The target is Cmr5, a protein associated with the type III-B CRISPR module of Thomasclavelia. Its binding site is mostly helical, with nonpolar side chains set among serines and bordered by loops and charged residues.

Target sequence: MAKKRINKFLPIAYEGIVKSELTKDDKSEEDKLTKKYQAQIASFGAAVNMGSLLSAIAFFSNKGGADVKRQELMKLIYYIIKNGEVEYNKIKNNCLFKYVNDKESGKEDVKQEVLDAAIAIKLTLNLFIEDKGDA

The starting design is a 92-residue minibinder: SDAEVDALLAKLRGARTVEEGMEVVRDLMGPLEVPDDVLALAAAELLQARDELASGDASPEDQEYIRSKVRDAVGGARRVGEAHNEAERERQ

Co-folded model of the target and the binder:
Amino acid sequence: MAKKRINKFLPIAYEGIVKSELTKDDKSEEDKLTKKYQAQIASFGAAVNMGSLLSAIAFFSNKGGADVKRQELMKLIYYIIKNGEVEYNKIKNNCLFKYVNDKESGKEDVKQEVLDAAIAIKLTLNLFIEDKGDA
Amino acid sequence: SDAEVDALLAKLRGARTVEEGMEVVRDLMGPLEVPDDVLALAAAELLQARDELASGDASPEDQEYIRSKVRDAVGGARRVGEAHNEAERERQ
């Protein structure tokens, strides 16, 4: 069930990452910006497990950071959960928080759905890394 | 600012645990009631940033990124506290 949903999310995550332009300026051979986003989405998953889902979302949804925009990761999760059926440029920083807050009945399924989207983002970001170490 | 980040991290100089870092973050939030799990998240990020900067290994670009992480953690905790207070006001 969870692996099937993550696989469904992968192409949507790719589309969302392209539309968000998170990695557009990451042209270094080390892909430093892309790897920072991978670390941040992994930190989000840890924060959900350490605290509550809503607290983790609110914590990551602030406007902050110059180069690494952790609030964009929350917009990406929302995009994925909505099956890419929303216009990316209309997603606000608090859309995911409001969505999850409105869905609190059935809370465990929404939490797993959010975590699956986060995993899909992390995996899909690998496609934006120029990997020369697999030789 | 960089000076504000450095002053905050200096307050963490003696903190060795997340719990000790939480006290510094709680004081920083002032009247905002921030849940303990969020204070712990922010404290963990601040302690890591402190250690990364203290190592002396970070390039100027990486130092800027580390400082941005501090600002994001403080801002995130503040946003949670503000959202919590707004919700309490609306409930009466």
């Amino acid at each position: 069930m969870a692996k099937k949903r993550i696989n469904k999310f992968l192409p949507i995550a790719y589309e969302g990452i392209v539309k968000s332009e998170l990695t557009k300026d990451d042209k270094s051979e080390e892909d430093k910006l892309t790897k920072k986003y991978q670390a941040q989405i992994a930190s989000f998953g840890a924060a959900v497990n350490m605290g509550s889902l809503l607290s983790a979302i609110a914590f990551f949804s602030n406007k902050g950071g110059a180069d690494v925009k952790r609030q964009e990761l929350m917009k990406l999760i929302y995009y994925i959960i909505k099956n890419g059926e929303v216009e990316y440029n209309k997603i606000k920083n608090n859309c995911l928080f409001k969505y999850v807050n409105d869905k609190e009945s059935g809370k465990e399924d929404v939490k797993q759905e959010v975590l699956d989207a986060a995993i899909a983002i992390k995996l899909t970001l690998n496609l934006f890394i120029e990997d020369k170490g697999d030789a | 600012s960089d000076a504000e980040v450095d002053a905050l991290l200096a307050k963490l100089r003696g903190a060795r645990t997340v719990e000790e870092g939480m006290e510094v973050v709680r004081d920083l939030m002032g009247p905002l009631e921030v849940p303990d799990d969020v204070l712990a998240l922010a404290a963990a990020e601040l302690l890591q940033a402190r250690d990364e900067l203290a190592s002396g290994d970070a390039s100027p670009e990486d130092q800027e990124y580390i400082r941005s992480k501090v600002r994001d953690a403080v801002g995130g905790a503040r946003r949670v506290g503000e959202a919590h207070n707004e919700a309490e006001r609306e409930r009466q």

The binder meets the target with its third and fourth helices. All structures and effects on binding described here are computed, so they are plausible estimates and not measurements.

The first variant changes binder Ala83 to Leu, on helix 4, where alanine makes no steady contact with the target. The modelled interaction gets stronger. Leucine reaches target Phe97, probably covering nonpolar surface that a methyl group cannot, and binder Asp37 gains a hydrogen bond to target Ser55. This variant becomes the current lead.

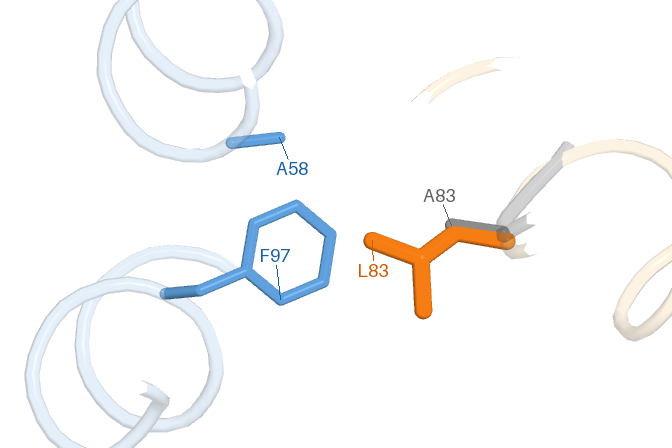
Ala83 to Leu is shown near target Ala58 and Phe97, with the old side chain gray, the new one orange and target residues blue. Each close-up shows one of several predicted models, with close polar atoms joined by dashes; some don't hold up in repeat predictions, and the text doesn't count them.

Binder Asp72, on helix 4, hydrogen bonds to the backbone of target Gly65. Changing it to Asn is predicted to weaken binding, and the binder can no longer be placed reliably. The two side chains are similar in size, which suggests that the negative charge matters beside this loop and target Arg70.

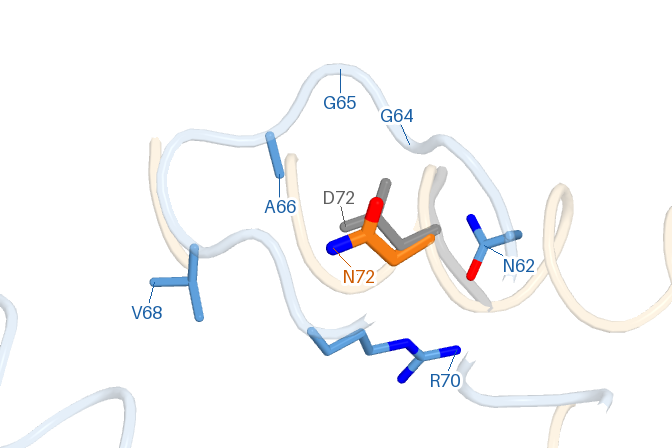
Asp72 to Asn is shown with target Gly65, Arg70 and nearby loop residues.

Further along helix 4, Arg79 only grazes target Asn62. With Arg79 changed to Tyr, the modelled interface improves. The ring lies against target Ser61 and Asn62, perhaps offering a firmer surface than flexible arginine. Tyr79 joins Leu83 in the current lead.

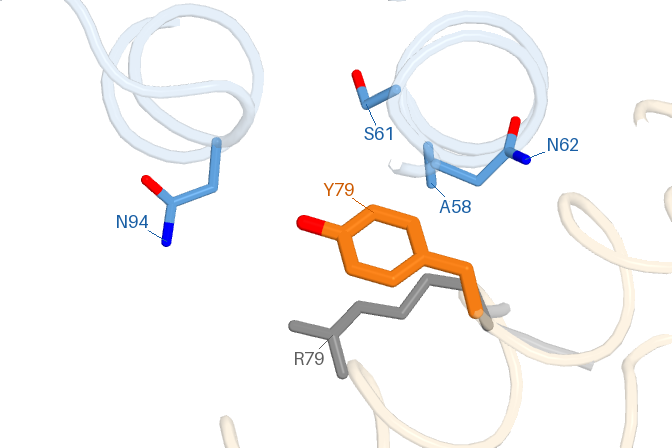
Arg79 to Tyr is shown beside target Ser61 and Asn62.

Changing Tyr79 to Glu replaces that ring on target Ser61 and Asn62 with an acid. This variant is predicted to bind more weakly. Glutamate touches only Asn62, and binder Val38 loses contact with target Ser55. A smaller, charged side chain probably covers the patch less well.

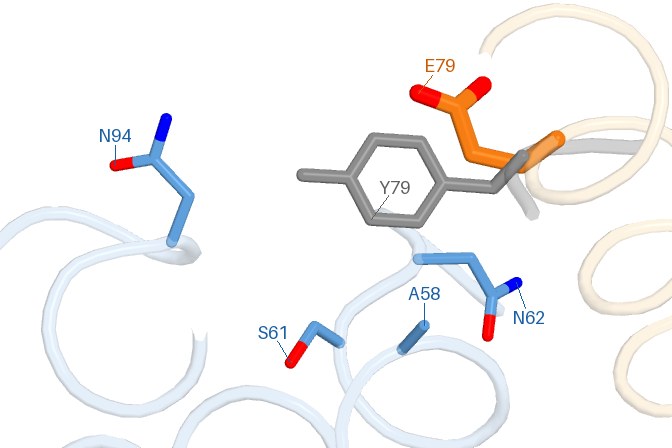
Tyr79 to Glu is shown beside target Ser61 and Asn62.

Tyr79 to Trp puts a larger ring at the same contact with target Ser61 and Asn62. The modelled interaction gets weaker. Tryptophan rests on target Ala58 and Asn62 but leaves Ser61. Binder Val38 also parts from target Ser55, and binder Glu61 comes near the like charge of target Glu29, so the extra bulk may shift the whole binder.

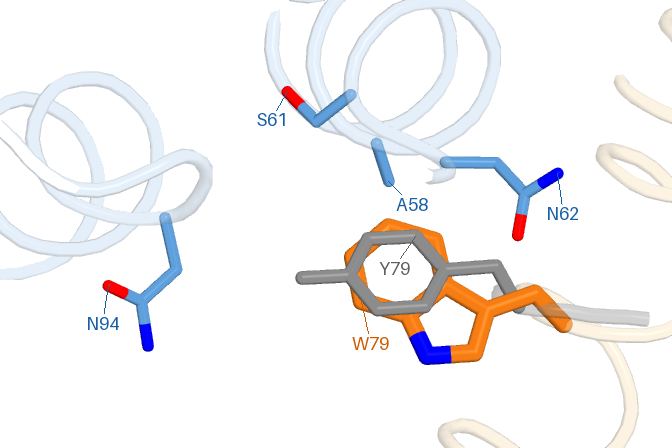
Tyr79 to Trp is shown with target Ala58, Ser61 and Asn62.

On helix 3, binder Val38 rests against target Ser55. When it changes to Arg, the modelled interface deteriorates sharply. Arginine hydrogen bonds to target Ser55 and the Ala47 backbone and also touches Ala56 and Phe59. However, binder Leu41 loses target Ala47 and Met50, and binder Asp37 loses its bond to Ser55. The long side chain seems to gain its contacts by displacing more valuable ones.

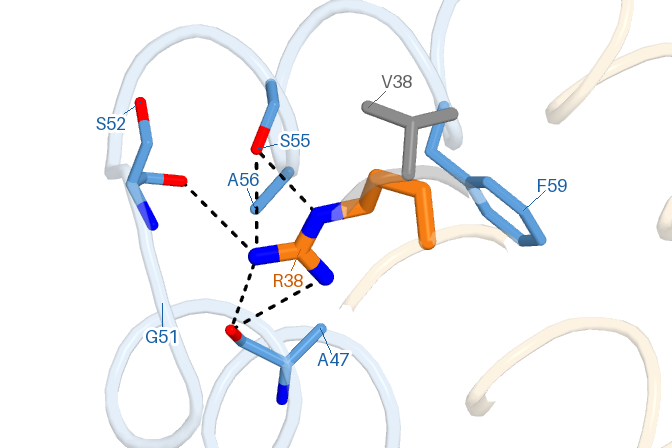
Val38 to Arg is shown among target Ala47, Ser55, Ala56 and Phe59.

Binder Tyr65, on helix 4, lies against target Lys36 and Val68 and hydrogen bonds to Gln40. Changing it to Asn is predicted to weaken binding. Only the Lys36 contact survives, presumably because asparagine is too short to span these partners.

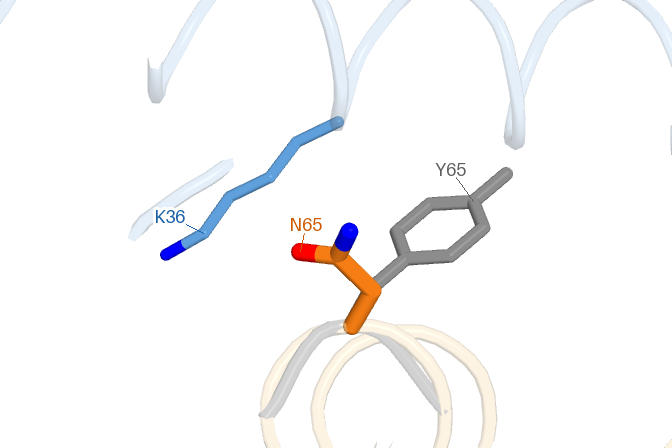
Tyr65 to Asn is shown near target Lys36, with the old binder laid onto the new pose.

Ala73 to Met lengthens a helix 4 side chain that just brushes target Phe59 and Arg70. The modelled interaction gets much weaker, and no dependable arrangement of the complex emerges. There may be too little room here for methionine.

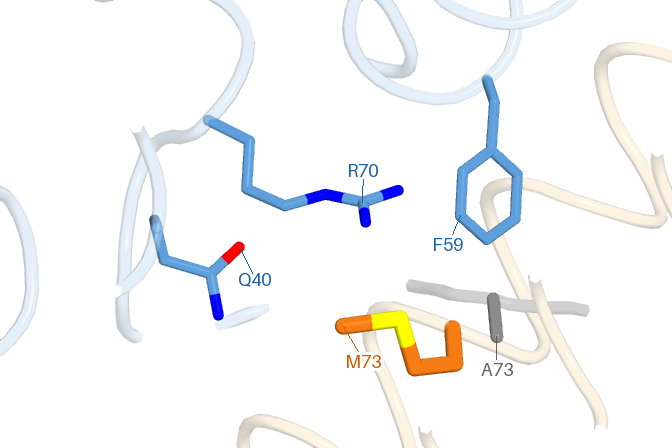
Ala73 to Met is shown with target Gln40, Phe59 and Arg70.

The next variant changes Tyr65 to Lys, replacing the ring that meets target Lys36, Gln40 and Val68. It is predicted to bind far more weakly, and its position on the target is uncertain. A likely reason is that it both removes the ring and brings a positive charge toward target Lys36.

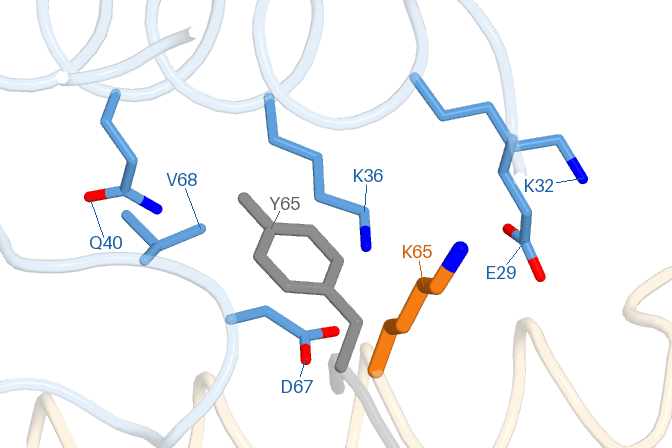
Tyr65 to Lys is shown near target Lys32, Lys36, Gln40 and Val68.

Binder Leu41, on helix 3, sits in a nonpolar patch formed by target Ala47, Met50 and Phe59. With Leu41 changed to Val, the modelled interface deteriorates greatly. Valine touches the same residues, and binder Asp37 adds a contact with target Gly51, so the contacts alone do not explain the loss. The shorter side chain may fill the space less snugly.

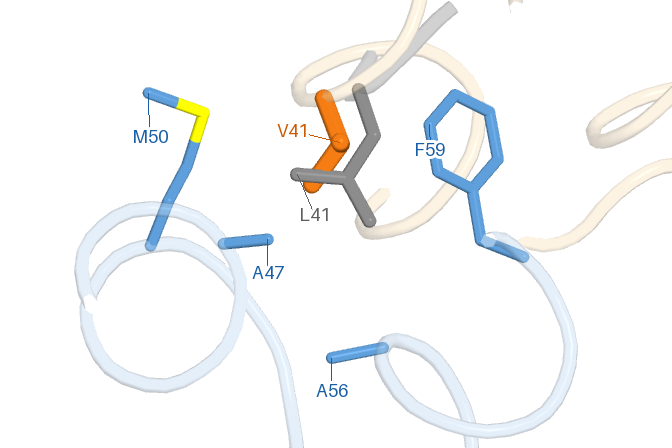
Leu41 to Val is shown against target Ala47, Met50 and Phe59.

Tyr79 to Phe removes the hydroxyl from the ring lying on target Ser61 and Asn62. The modelled interaction gets weaker. Phenylalanine keeps both partners and adds target Ala58, leaving no obvious cause. The hydroxyl may suit these polar surroundings, although no specific hydrogen bond is seen.

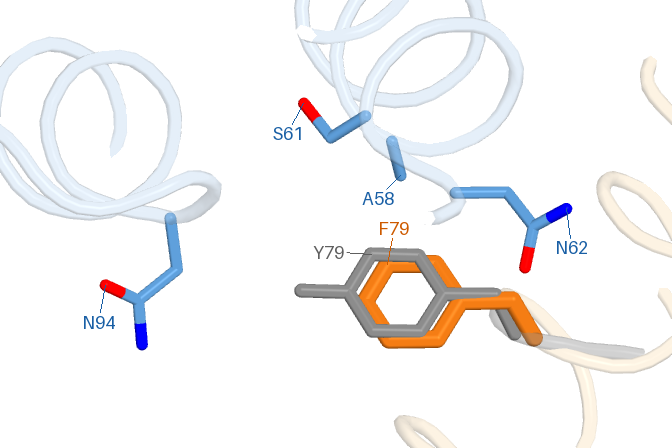
Tyr79 to Phe is shown with target Ala58, Ser61 and Asn62.

In the current lead, Asp72 leans on target Arg70. Changing it to Pro is predicted to weaken binding severely, and the binder finds no reliable placement. Proline removes the charge and lacks a backbone amide hydrogen, so it may also distort helix 4.

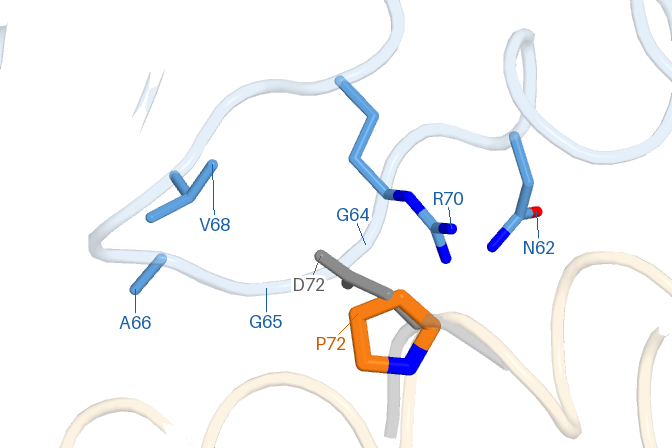
Asp72 to Pro is shown with target Gly65, Arg70 and nearby loop residues.

Leu41 to His brings a polar ring to the position touching target Ala47, Met50 and Phe59. The variant is predicted to bind more weakly. Histidine hydrogen bonds to target Ser43 and keeps Ala47 and Phe59, but loses Met50. Despite some added packing elsewhere, binder Asp37 also loses its bond to target Ser55. The new hydrogen bond apparently does not repay these losses.

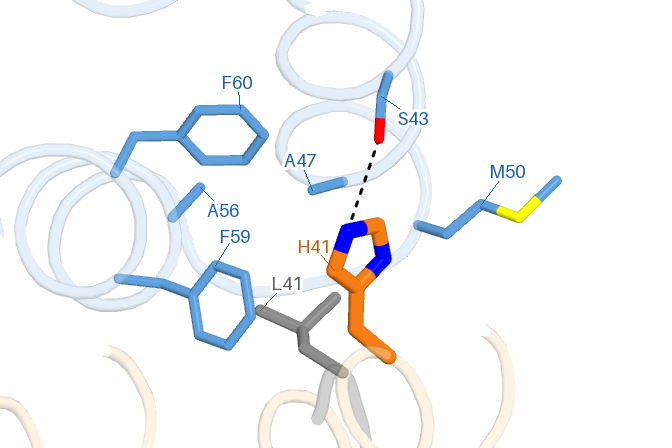
Leu41 to His is shown among target Ser43, Ala47, Met50 and Phe59.

Changing Ala73 to Phe puts an aromatic ring where a methyl group lightly meets target Phe59 and Arg70. The modelled interface deteriorates markedly, leaving the binding geometry uncertain. As with methionine, crowding is the likely cause.

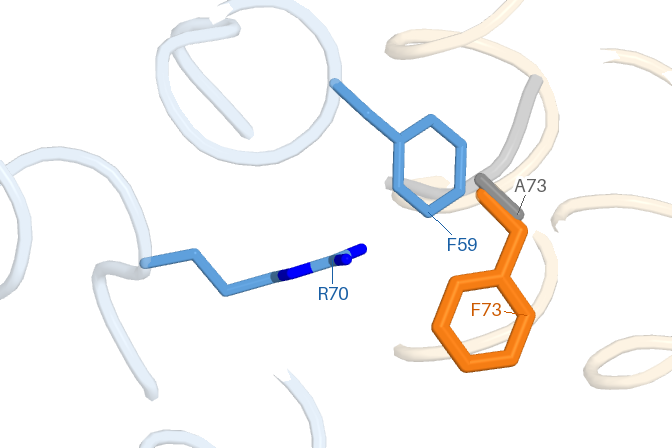
Ala73 to Phe is shown beside target Phe59 and Arg70.

Leu41 to Asp places an acid where leucine contacts target Ala47, Met50 and Phe59. The modelled interaction gets far weaker, with no trustworthy docking. Burying a charge in this nonpolar patch is probably costly. Together with valine and histidine, this suggests that the position depends on both shape and hydrophobicity.

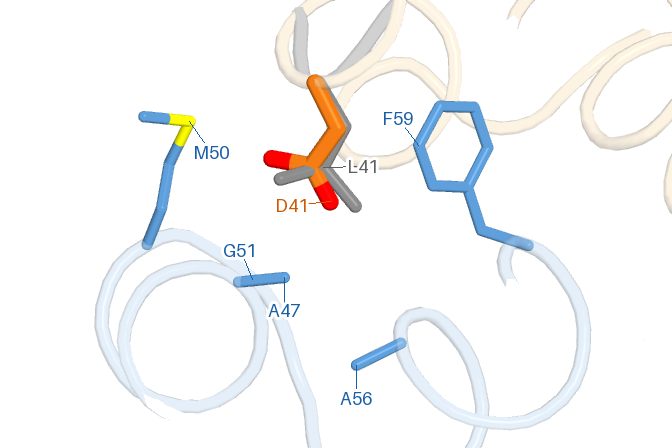
Leu41 to Asp is shown near target Ala47, Met50 and Phe59, with the variant laid onto the earlier design's pose.

Binder Val80, on helix 4, touches target Ala58 and Phe59. With Val80 changed to Ala, the design is predicted to bind much more tightly. Alanine keeps only Ala58, and binder Asp72 stops packing against target Arg70. In exchange, binder Val18 reaches target Met50, Leu41 reaches target Ala56, and Leu83 reaches target Ala58. Trimming the side chain probably lets the helices settle closer, and the change is kept.

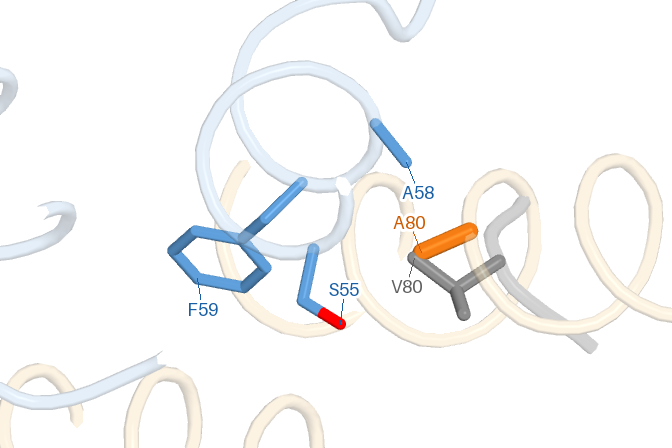
Val80 to Ala is shown with target Ser55, Ala58 and Phe59.

The best design overall combines Ala83 to Leu, Arg79 to Tyr and Val80 to Ala. Its interface is modelled with confidence, and it is predicted to bind far more tightly than the start.

Final sequence: SDAEVDALLAKLRGARTVEEGMEVVRDLMGPLEVPDDVLALAAAELLQARDELASGDASPEDQEYIRSKVRDAVGGARYAGELHNEAERERQ

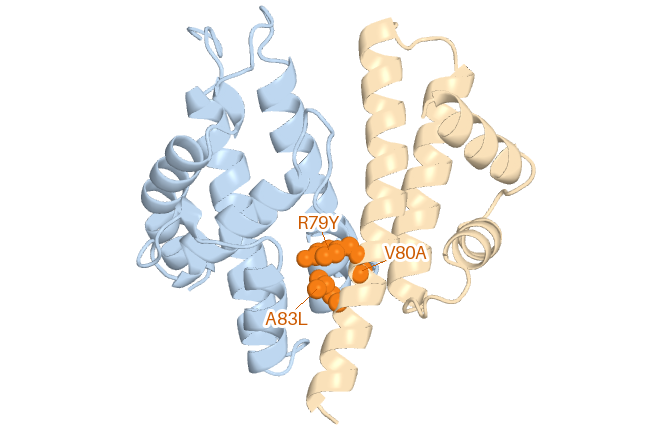
The whole final complex is shown with the target pale blue, the binder pale orange and the side chains that differ from the start as orange spheres.

The predictions favor a binder that fits closely around target Phe59 and its nonpolar neighbors. On binder helix 3, that means leucine at 41, with a compact valine preferred to arginine at 38. In the best design, binder Asp37 hydrogen bonds to target Ser52 and Ser55, and binder Glu45 forms a salt bridge with target Arg70, though neither position is varied. On helix 4, the predictions favor tyrosines at 65 and 79, aspartate at 72, small alanines at 73 and 80, and leucine at 83 to reach target Phe97.

They disfavor bulk at binder positions 73 and 80, a shorter or polar side chain at 41, loss of the acid at 72, and every tested replacement for either tyrosine. Added contacts appear to help little when they come at the expense of the existing fit.